# Mutating a minibinder against the carbon storage regulator

The target is the carbon storage regulator from Bacillales.

Target sequence: MLIIGREIGQAVIIGGNVKVTAIQFASKLKLAIEAPDDIPIDRVKPDVVKKLRKNYKIIGDTIQIGDSIKVTILQTETKSLRFAIDAPKEVAIYREELLENKASFNQQPAQIS

Starting binder, a 65-residue minibinder: MEIVSATLKYIFDDDYVYVSARFELKGGEILYVEIVVPKDANLSTNEIAKLAFKKALKEYEAENQ

The two are predicted to dock like this:
């Protein structure tokens, strides 16, 4: 399970073609999920509690993406946001800003200094 | 109308799922539709995509008559 810090308006890209964004919707914190029409997206009961080592607050339901990927919003004691992403190790997960050049990569991008 | 790609954006709210669908047509035209689905309708993603497609087709035909 991967824990990624995000702010409202920030996204992760999962599997190259699914975009998950933290948004404020009707004054509530929600996930927006953008995906091709052939990928099933469902809400499920949160089940990440057993892996958490910090006092995170779980916000809303867990979103299941396809068969094997789950995303949950967590909030820290200081009100900072985290995505908890449970996915197989072969699934690529990137912060969106690393992919904004529209560059397509066969593997994880190398950092350029 | 010939669709080459379709992307759906979901917002899961307490009582509803808000869905925006973007259909790219052959030739580069983009169709965009919004639907609101009650949570208790228990529709699958596939069923939601079909509703969005039906709405897009209806709006496209109305604009081209």
């Amino acid at each position: 399970m991967l824990i990624i810090g995000r702010e409202i308006g920030q996204a992760v890209i999962i599997g190259g073609n699914v975009k998950v964004t933290a948004i404020q919707f009707a004054s509530k914190l929600k996930l927006a999920i953008e995906a091709p029409d052939d990928i099933p997206i469902d809400r499920v009961k949160p089940d990440v509690v057993k892996k958490l080592r910090k006092n995170y607050k779980i916000i809303g339901d867990t979103i299941q993406i396809g068969d094997s990927i789950k995303v949950t919003i967590l909030q820290t004691e200081t009100k900072s946001l985290r995505f908890a992403i449970d996915a197989p190790k072969e699934v690529a997960i990137y912060r969106e800003e690393l992919l904004e050049n529209k560059a397509s990569f066969n593997q994880q991008p190398a950092q350029i200094s | 109308m010939e669709i080459v790609s379709a992307t759906l954006k979901y917002i899961f709210d307490d009582d509803y799922v808000y869905v925006s669908a973007r259909f790219e047509l052959k030739g580069g035209e983009i169709l965009y539709v919004e639907i609101v689905v009650p949570k208790d309708a228990n529709l699958s993603t596939n069923e939601i995509a079909k509703l969005a497609f039906k709405k897009a087709l209806k709006e496209y035909e109305a604009e081209n008559q």

Every structure and binding outcome here is a computed prediction, not a laboratory measurement.

## 1. What do A6G and K9I do?

Binder Ala6 packs against target Asp37, and their backbones share a hydrogen bond. Binder Lys9 rests on target Glu34.

Result: Predicted binding is about the same, so the starting design stays. Gly6 keeps the hydrogen bond without the packing, and Ile9 still meets target Glu34. Neither original side chain seems essential.

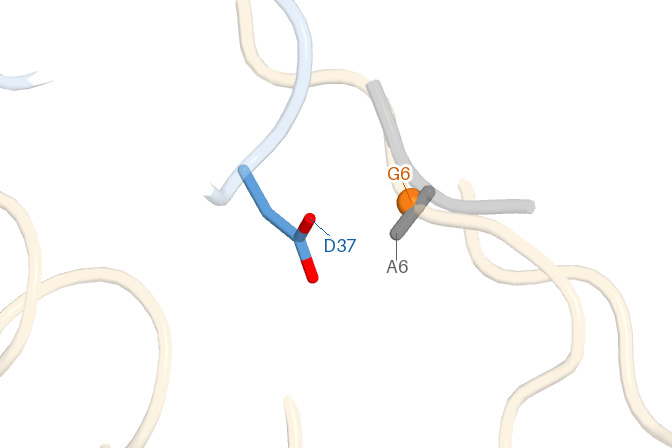
A6G beside target Asp37, with the old side chain in gray, the new in orange and target residues in blue. These views use one predicted model apiece and draw its polar contacts as dashes; the text goes by what most predictions agree on, which may be fewer bonds.

## 2. How do Y10F, F12N and D13Q fare?

Binder Tyr10 packs on target Ile33 and Ile41, and Phe12 on target Ile41, Arg43 and Ile63. Binder Asp13 forms a salt bridge with target Lys30.

Result: Predicted affinity falls sharply, and the binder cannot be placed reliably. Losing both a hydrophobic ring and a negative charge may be responsible.

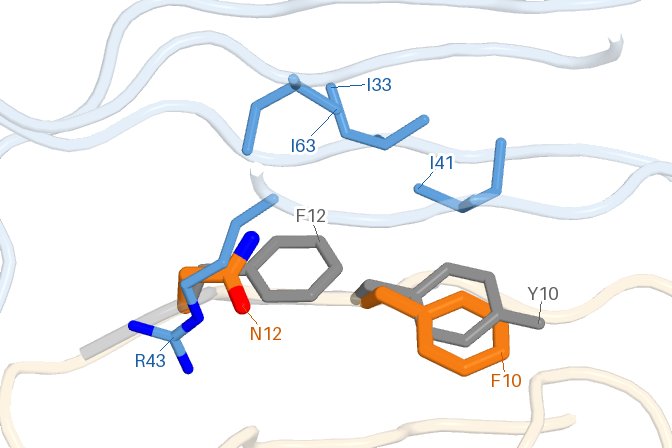
F12N and Y10F, overlaid on the earlier pose, with target Ile33, Ile41, Arg43 and Ile63.

## 3. What about Y10H and D14Q?

Binder Tyr10 lies against target Ile33 and Ile41, while binder Asp14 pairs with target Lys28 and Lys30.

Result: Predicted binding is much weaker. His10 keeps its backbone hydrogen bond to target Ile33 but loses the packing there, and neutral Gln14 only grazes target Lys30. Both losses could contribute.

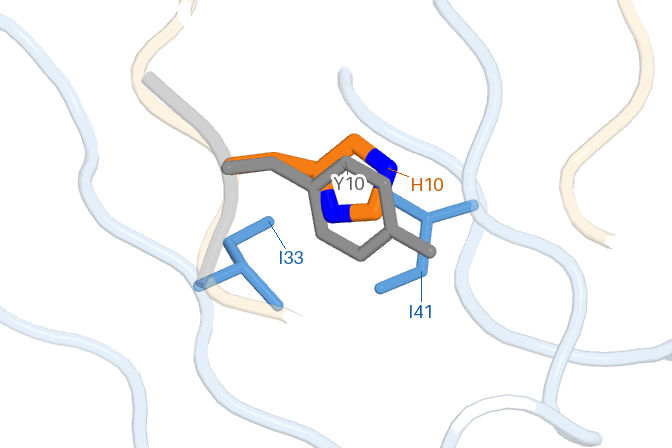
Y10H with target Ile33 and Ile41.

## 4. What happens with A6N and T45L?

Binder Ala6 sits against target Asp37. Thr45, in the binder's helix, packs on target Pro40 and hydrogen-bonds to the backbone of target Ile41.

Result: The calculation strongly disfavors the pair and finds no trustworthy binding position. Leucine lacks threonine's hydrogen-bonding hydroxyl, which may matter, though Asn6 could also be responsible.

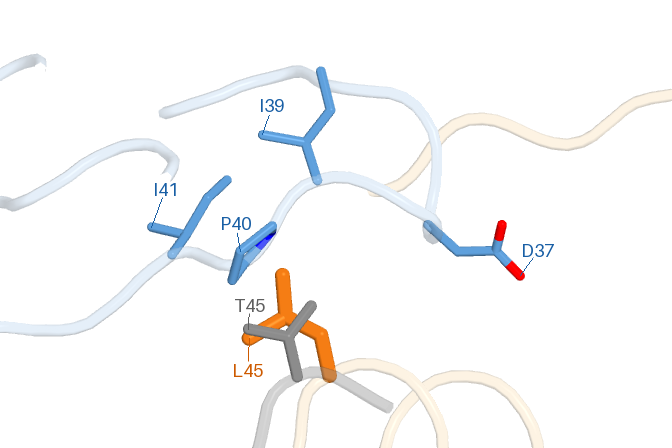
T45L with target Asp37, Ile39, Pro40 and Ile41.

## 5. Where do T7V, F12I and Y16F lead?

Binder Thr7 packs on target Glu34, and Phe12 on target Ile41, Arg43 and Ile63. Binder Tyr16 only brushes target Arg43.

Result: The variant is predicted to bind worse. Val7 still meets target Glu34, but Ile12 loses target Ile41 and Phe16 makes no lasting contact. Isoleucine may fill the hydrophobic patch less well than a ring.

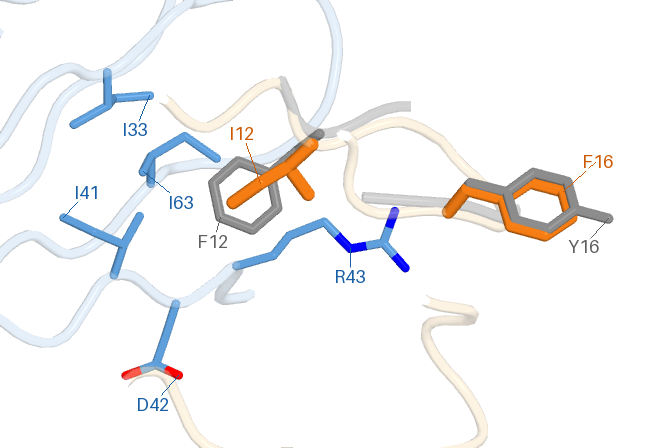
F12I and Y16F with target Ile41, Arg43 and Ile63.

## 6. What comes of A6S and L8A?

Binder Ala6 and Leu8 both pack on target Asp37, and Leu8 shares a backbone hydrogen bond with target Ala35.

Result: Predicted affinity drops steeply. Both new residues add hydrogen bonds to target Asp37, but Ala8 no longer packs against it. The polar gains may not repay the loss of leucine's bulk.

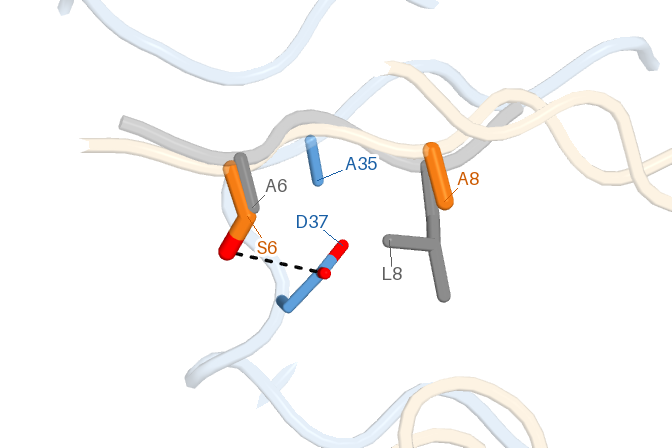
L8A and A6S with target Ala35 and Asp37.

## 7. What is the effect of L8A, Y10N and D13N?

Binder Leu8 packs on target Asp37, Tyr10 covers target Ile33 and Ile41, and Asp13 pairs with target Lys30.

Result: These mutations are predicted to weaken binding greatly, leaving the binder's placement uncertain. They strip two large side chains and a charge from one strand, and any of those losses could matter.

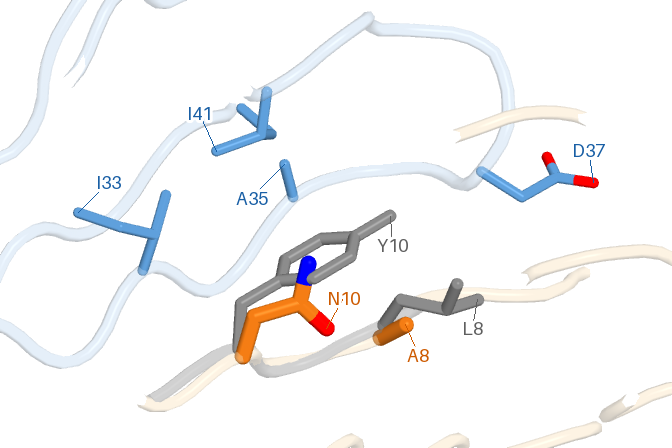
Y10N and L8A, overlaid on the earlier pose, with target Ile33, Ala35, Asp37 and Ile41.

## 8. How do K9I, K39E and D40K fare?

Binder Lys9 rests on target Glu34, and binder Lys39 lies against target Arg43, positive beside positive. Binder Asp40 has no consistent target contact.

Result: Predicted binding is stronger, making this the best design so far, and all three mutations carry forward. Glu39 forms a salt bridge with target Arg43, Ile9 stays on target Glu34, and Lys40 remains off the interface. Binder Asp13 gains a salt bridge to target Lys28, while Asp14 loses its bridge to target Lys30. Turning repulsion into attraction at position 39 is a likely explanation, though K39E is not tested alone.

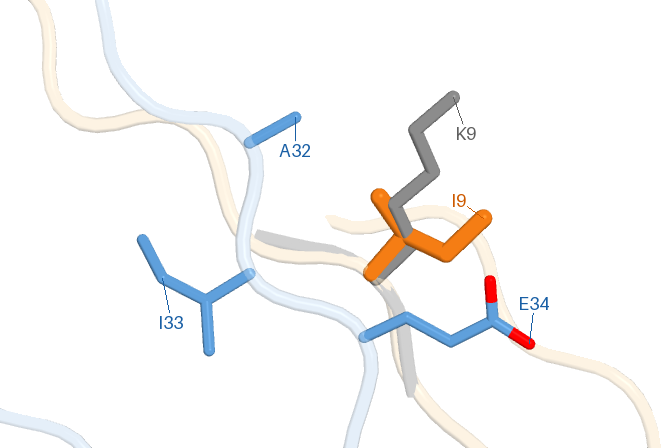
K9I with target Ala32, Ile33 and Glu34.

## 9. What do A6T, I9N and E39P do?

Binder Ala6 touches target Asp37, Ile9 packs on target Glu34, and Glu39 pairs with target Arg43.

Result: The variant is predicted to bind far worse than the best design so far. Thr6 keeps alanine's contacts, but Asn9 only skims the target and Pro39 loses the salt bridge. Those two losses are plausible causes.

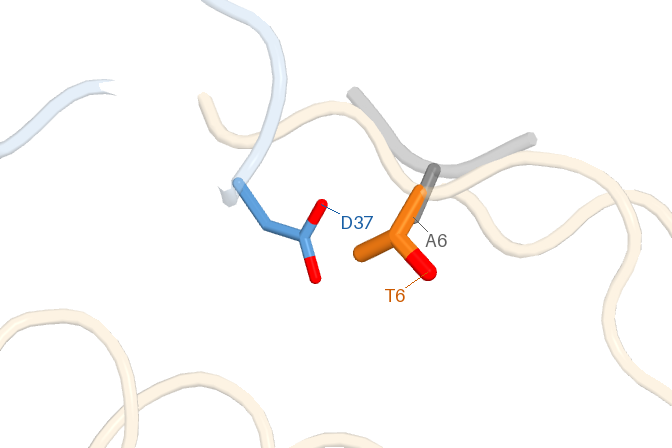
A6T beside target Asp37.

## 10. What happens with A6E and D13E?

Binder Ala6 pairs its backbone with target Asp37. Binder Asp13 packs on target Phe25 and forms salt bridges with target Lys28 and Lys30.

Result: Predicted affinity falls a long way. Glu13 keeps the salt bridges, but Glu6 puts a negative charge near target Asp37, and binder residues 6 and 8 lose their backbone pairing. Repulsion may be peeling this end of the strand away.

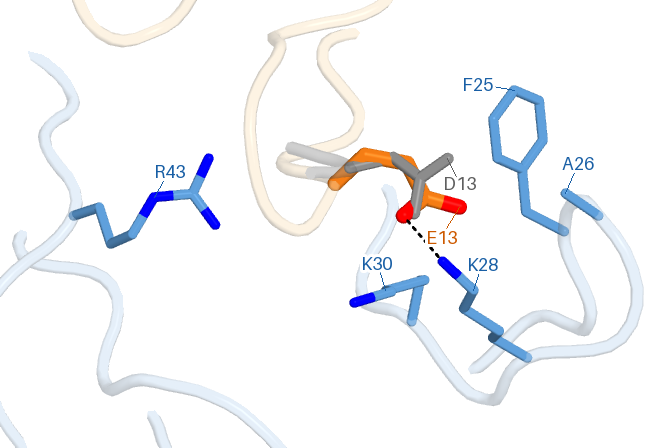
D13E with target Phe25, Lys28, Lys30 and Arg43.

## 11. What about L8F and D14E?

Binder Leu8 packs on target Asp37. Binder Asp14 pairs with target Lys28 and makes a backbone hydrogen bond with target Arg43.

Result: The calculation disfavors this variant. Phe8 keeps leucine's contacts and Glu14 reaches both target lysines, while binder Asp13 slips off target Phe25 and Phe12 loses a hydrogen bond to target Lys30. The contacts offer no clear explanation.

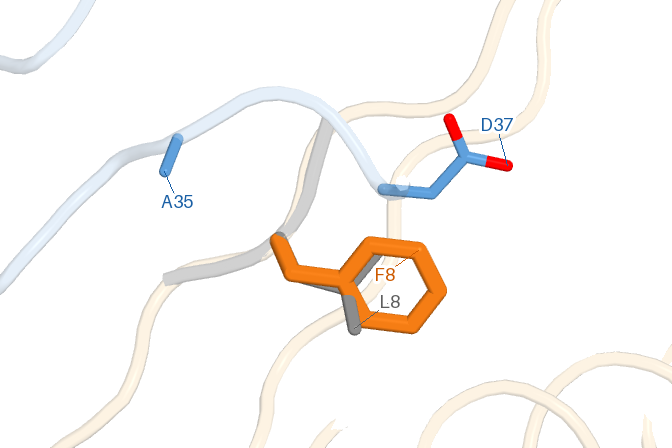
L8F with target Ala35 and Asp37.

## 12. Where do T7Q and D13E lead?

Binder Thr7 rests on target Glu34, and Asp13 pairs with target Lys28 and Lys30.

Result: Predicted binding is far weaker. Glu13 retains both salt bridges, but Gln7 hardly reaches target Glu34, and binder Ala6 and Leu8 come off target Asp37. This end of the strand loosens in both D13E variants, so the longer side chain may contribute, as may losing strand-friendly threonine.

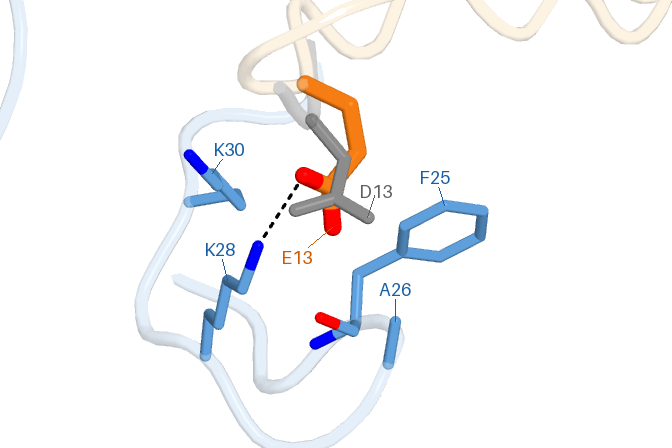
D13E, with the old binder overlaid on the new pose, beside target Phe25, Lys28 and Lys30.

## 13. What comes of T7I and E39R?

Binder Thr7 packs on target Glu34, and Glu39 pairs with target Arg43.

Result: Predicted affinity falls. Ile7 adds contact with target Ala35, but Arg39 puts a positive charge back beside target Arg43. That repulsion probably outweighs any added packing.

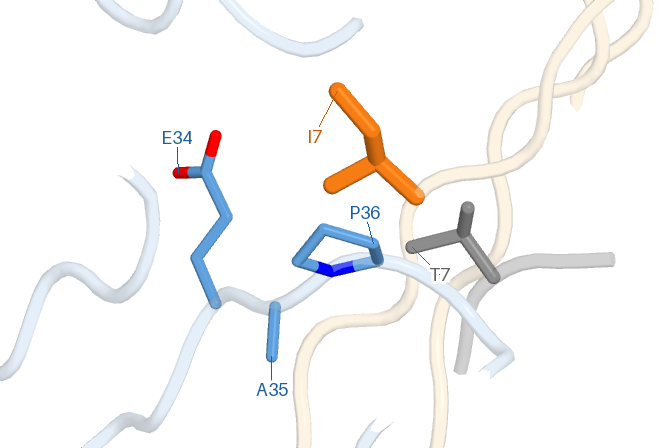
T7I with target Glu34, Ala35 and Pro36.

## 14. How do I9V, F12L and E39F fare?

Binder Ile9 meets target Glu34, and Glu39 pairs with target Arg43. Binder Phe12 packs on target Ile41, Asp42, Arg43 and Ile63, with a backbone hydrogen bond to target Lys30.

Result: The trio is predicted to weaken binding substantially. Val9 and Leu12 keep the same packing partners, but the hydrogen bond to target Lys30 goes, as does binder Ala6's to target Asp37. Phe39 touches target Arg43 without a salt bridge. Losing that charge, the ring at position 12, or both may explain the drop.

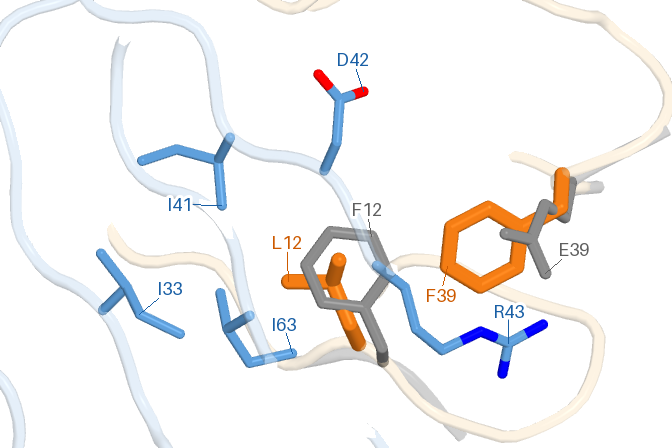
F12L and E39F with target Ile41, Asp42, Arg43 and Ile63.

## 15. What do E29P and N46K do?

Neither Glu29, in the binder's third strand, nor Asn46, in its helix, consistently touches the target.

Result: The variant is predicted to bind better, and both mutations join the best design so far. Pro29 remains off the interface and Lys46 only grazes target Asp37, so direct contacts explain little. Lysine may offer longer-range attraction to that acidic loop, or proline may stiffen the binder.

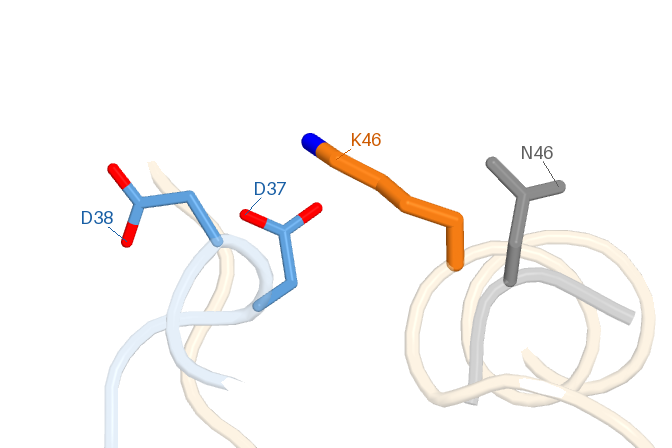
N46K near target Asp37 and Asp38.

## 16. What happens with E39D, T45F and K46N?

Binder Glu39 pairs with target Arg43, and Lys46 brushes target Asp37. Binder Thr45 packs on target Pro40 and hydrogen-bonds to target Ile41's backbone.

Result: Predicted binding is much weaker. Asp39 preserves the salt bridge, and Asn46 still brushes target Asp37, now without a charge. Phe45 spreads over target Asp38, Ile39 and Pro40 but loses the hydrogen bond. Together with trial 4, this suggests that threonine's hydroxyl matters more than bulk.

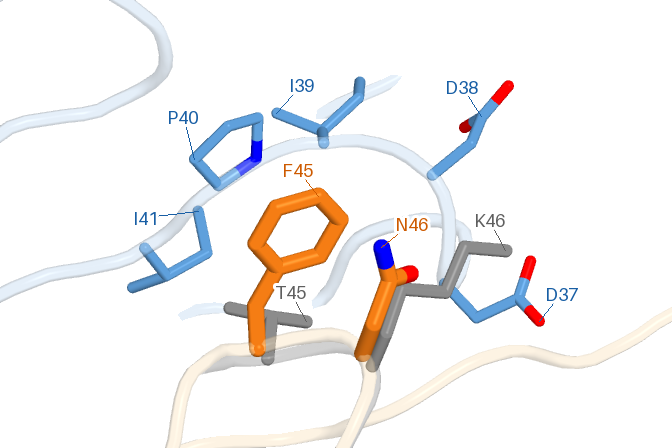
T45F and K46N with target Asp37, Asp38, Ile39, Pro40 and Ile41.

## What this target wants from a binder

The best design overall comes from trial 15 and carries K9I, E29P, K39E, D40K and N46K. It is predicted to bind far better than the start, with a confidently modelled interface.

Final sequence: MEIVSATLIYIFDDDYVYVSARFELKGGPILYVEIVVPEKANLSTKEIAKLAFKKALKEYEAENQ

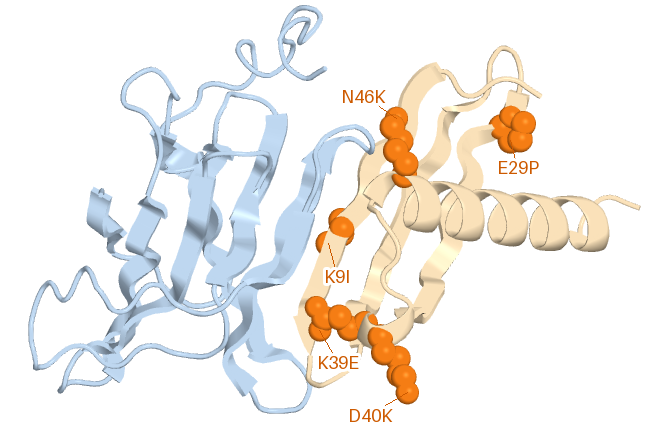
The final complex, with the target in pale blue, the binder in pale orange and side chains that differ from the start as orange spheres.

Every trial combines mutations, so lessons about single positions are inferences. The predictions favor a binder strand whose residues 6, 8 and 10 pair backbones with target Asp37, Ala35 and Ile33. Along it, they favor a small, uncharged residue at 6, threonine at 7, leucine at 8, and aromatic Tyr10 and Phe12 over the target's isoleucines. Binder Ile11 and Tyr18, never mutated, cover target Phe25.

They also favor matched charges: binder Asp13 and Asp14 by the target's Lys28 and Lys30, and binder Glu39 opposite target Arg43. Binder Thr45 supplies a small hydrogen-bonding side chain for target Ile41's backbone.

The calculations disfavor variants that put a negative charge beside target Asp37 or a positive one beside target Arg43, shrink binder residues 8, 10 or 12, or place a bulky hydrophobic side chain at binder position 45.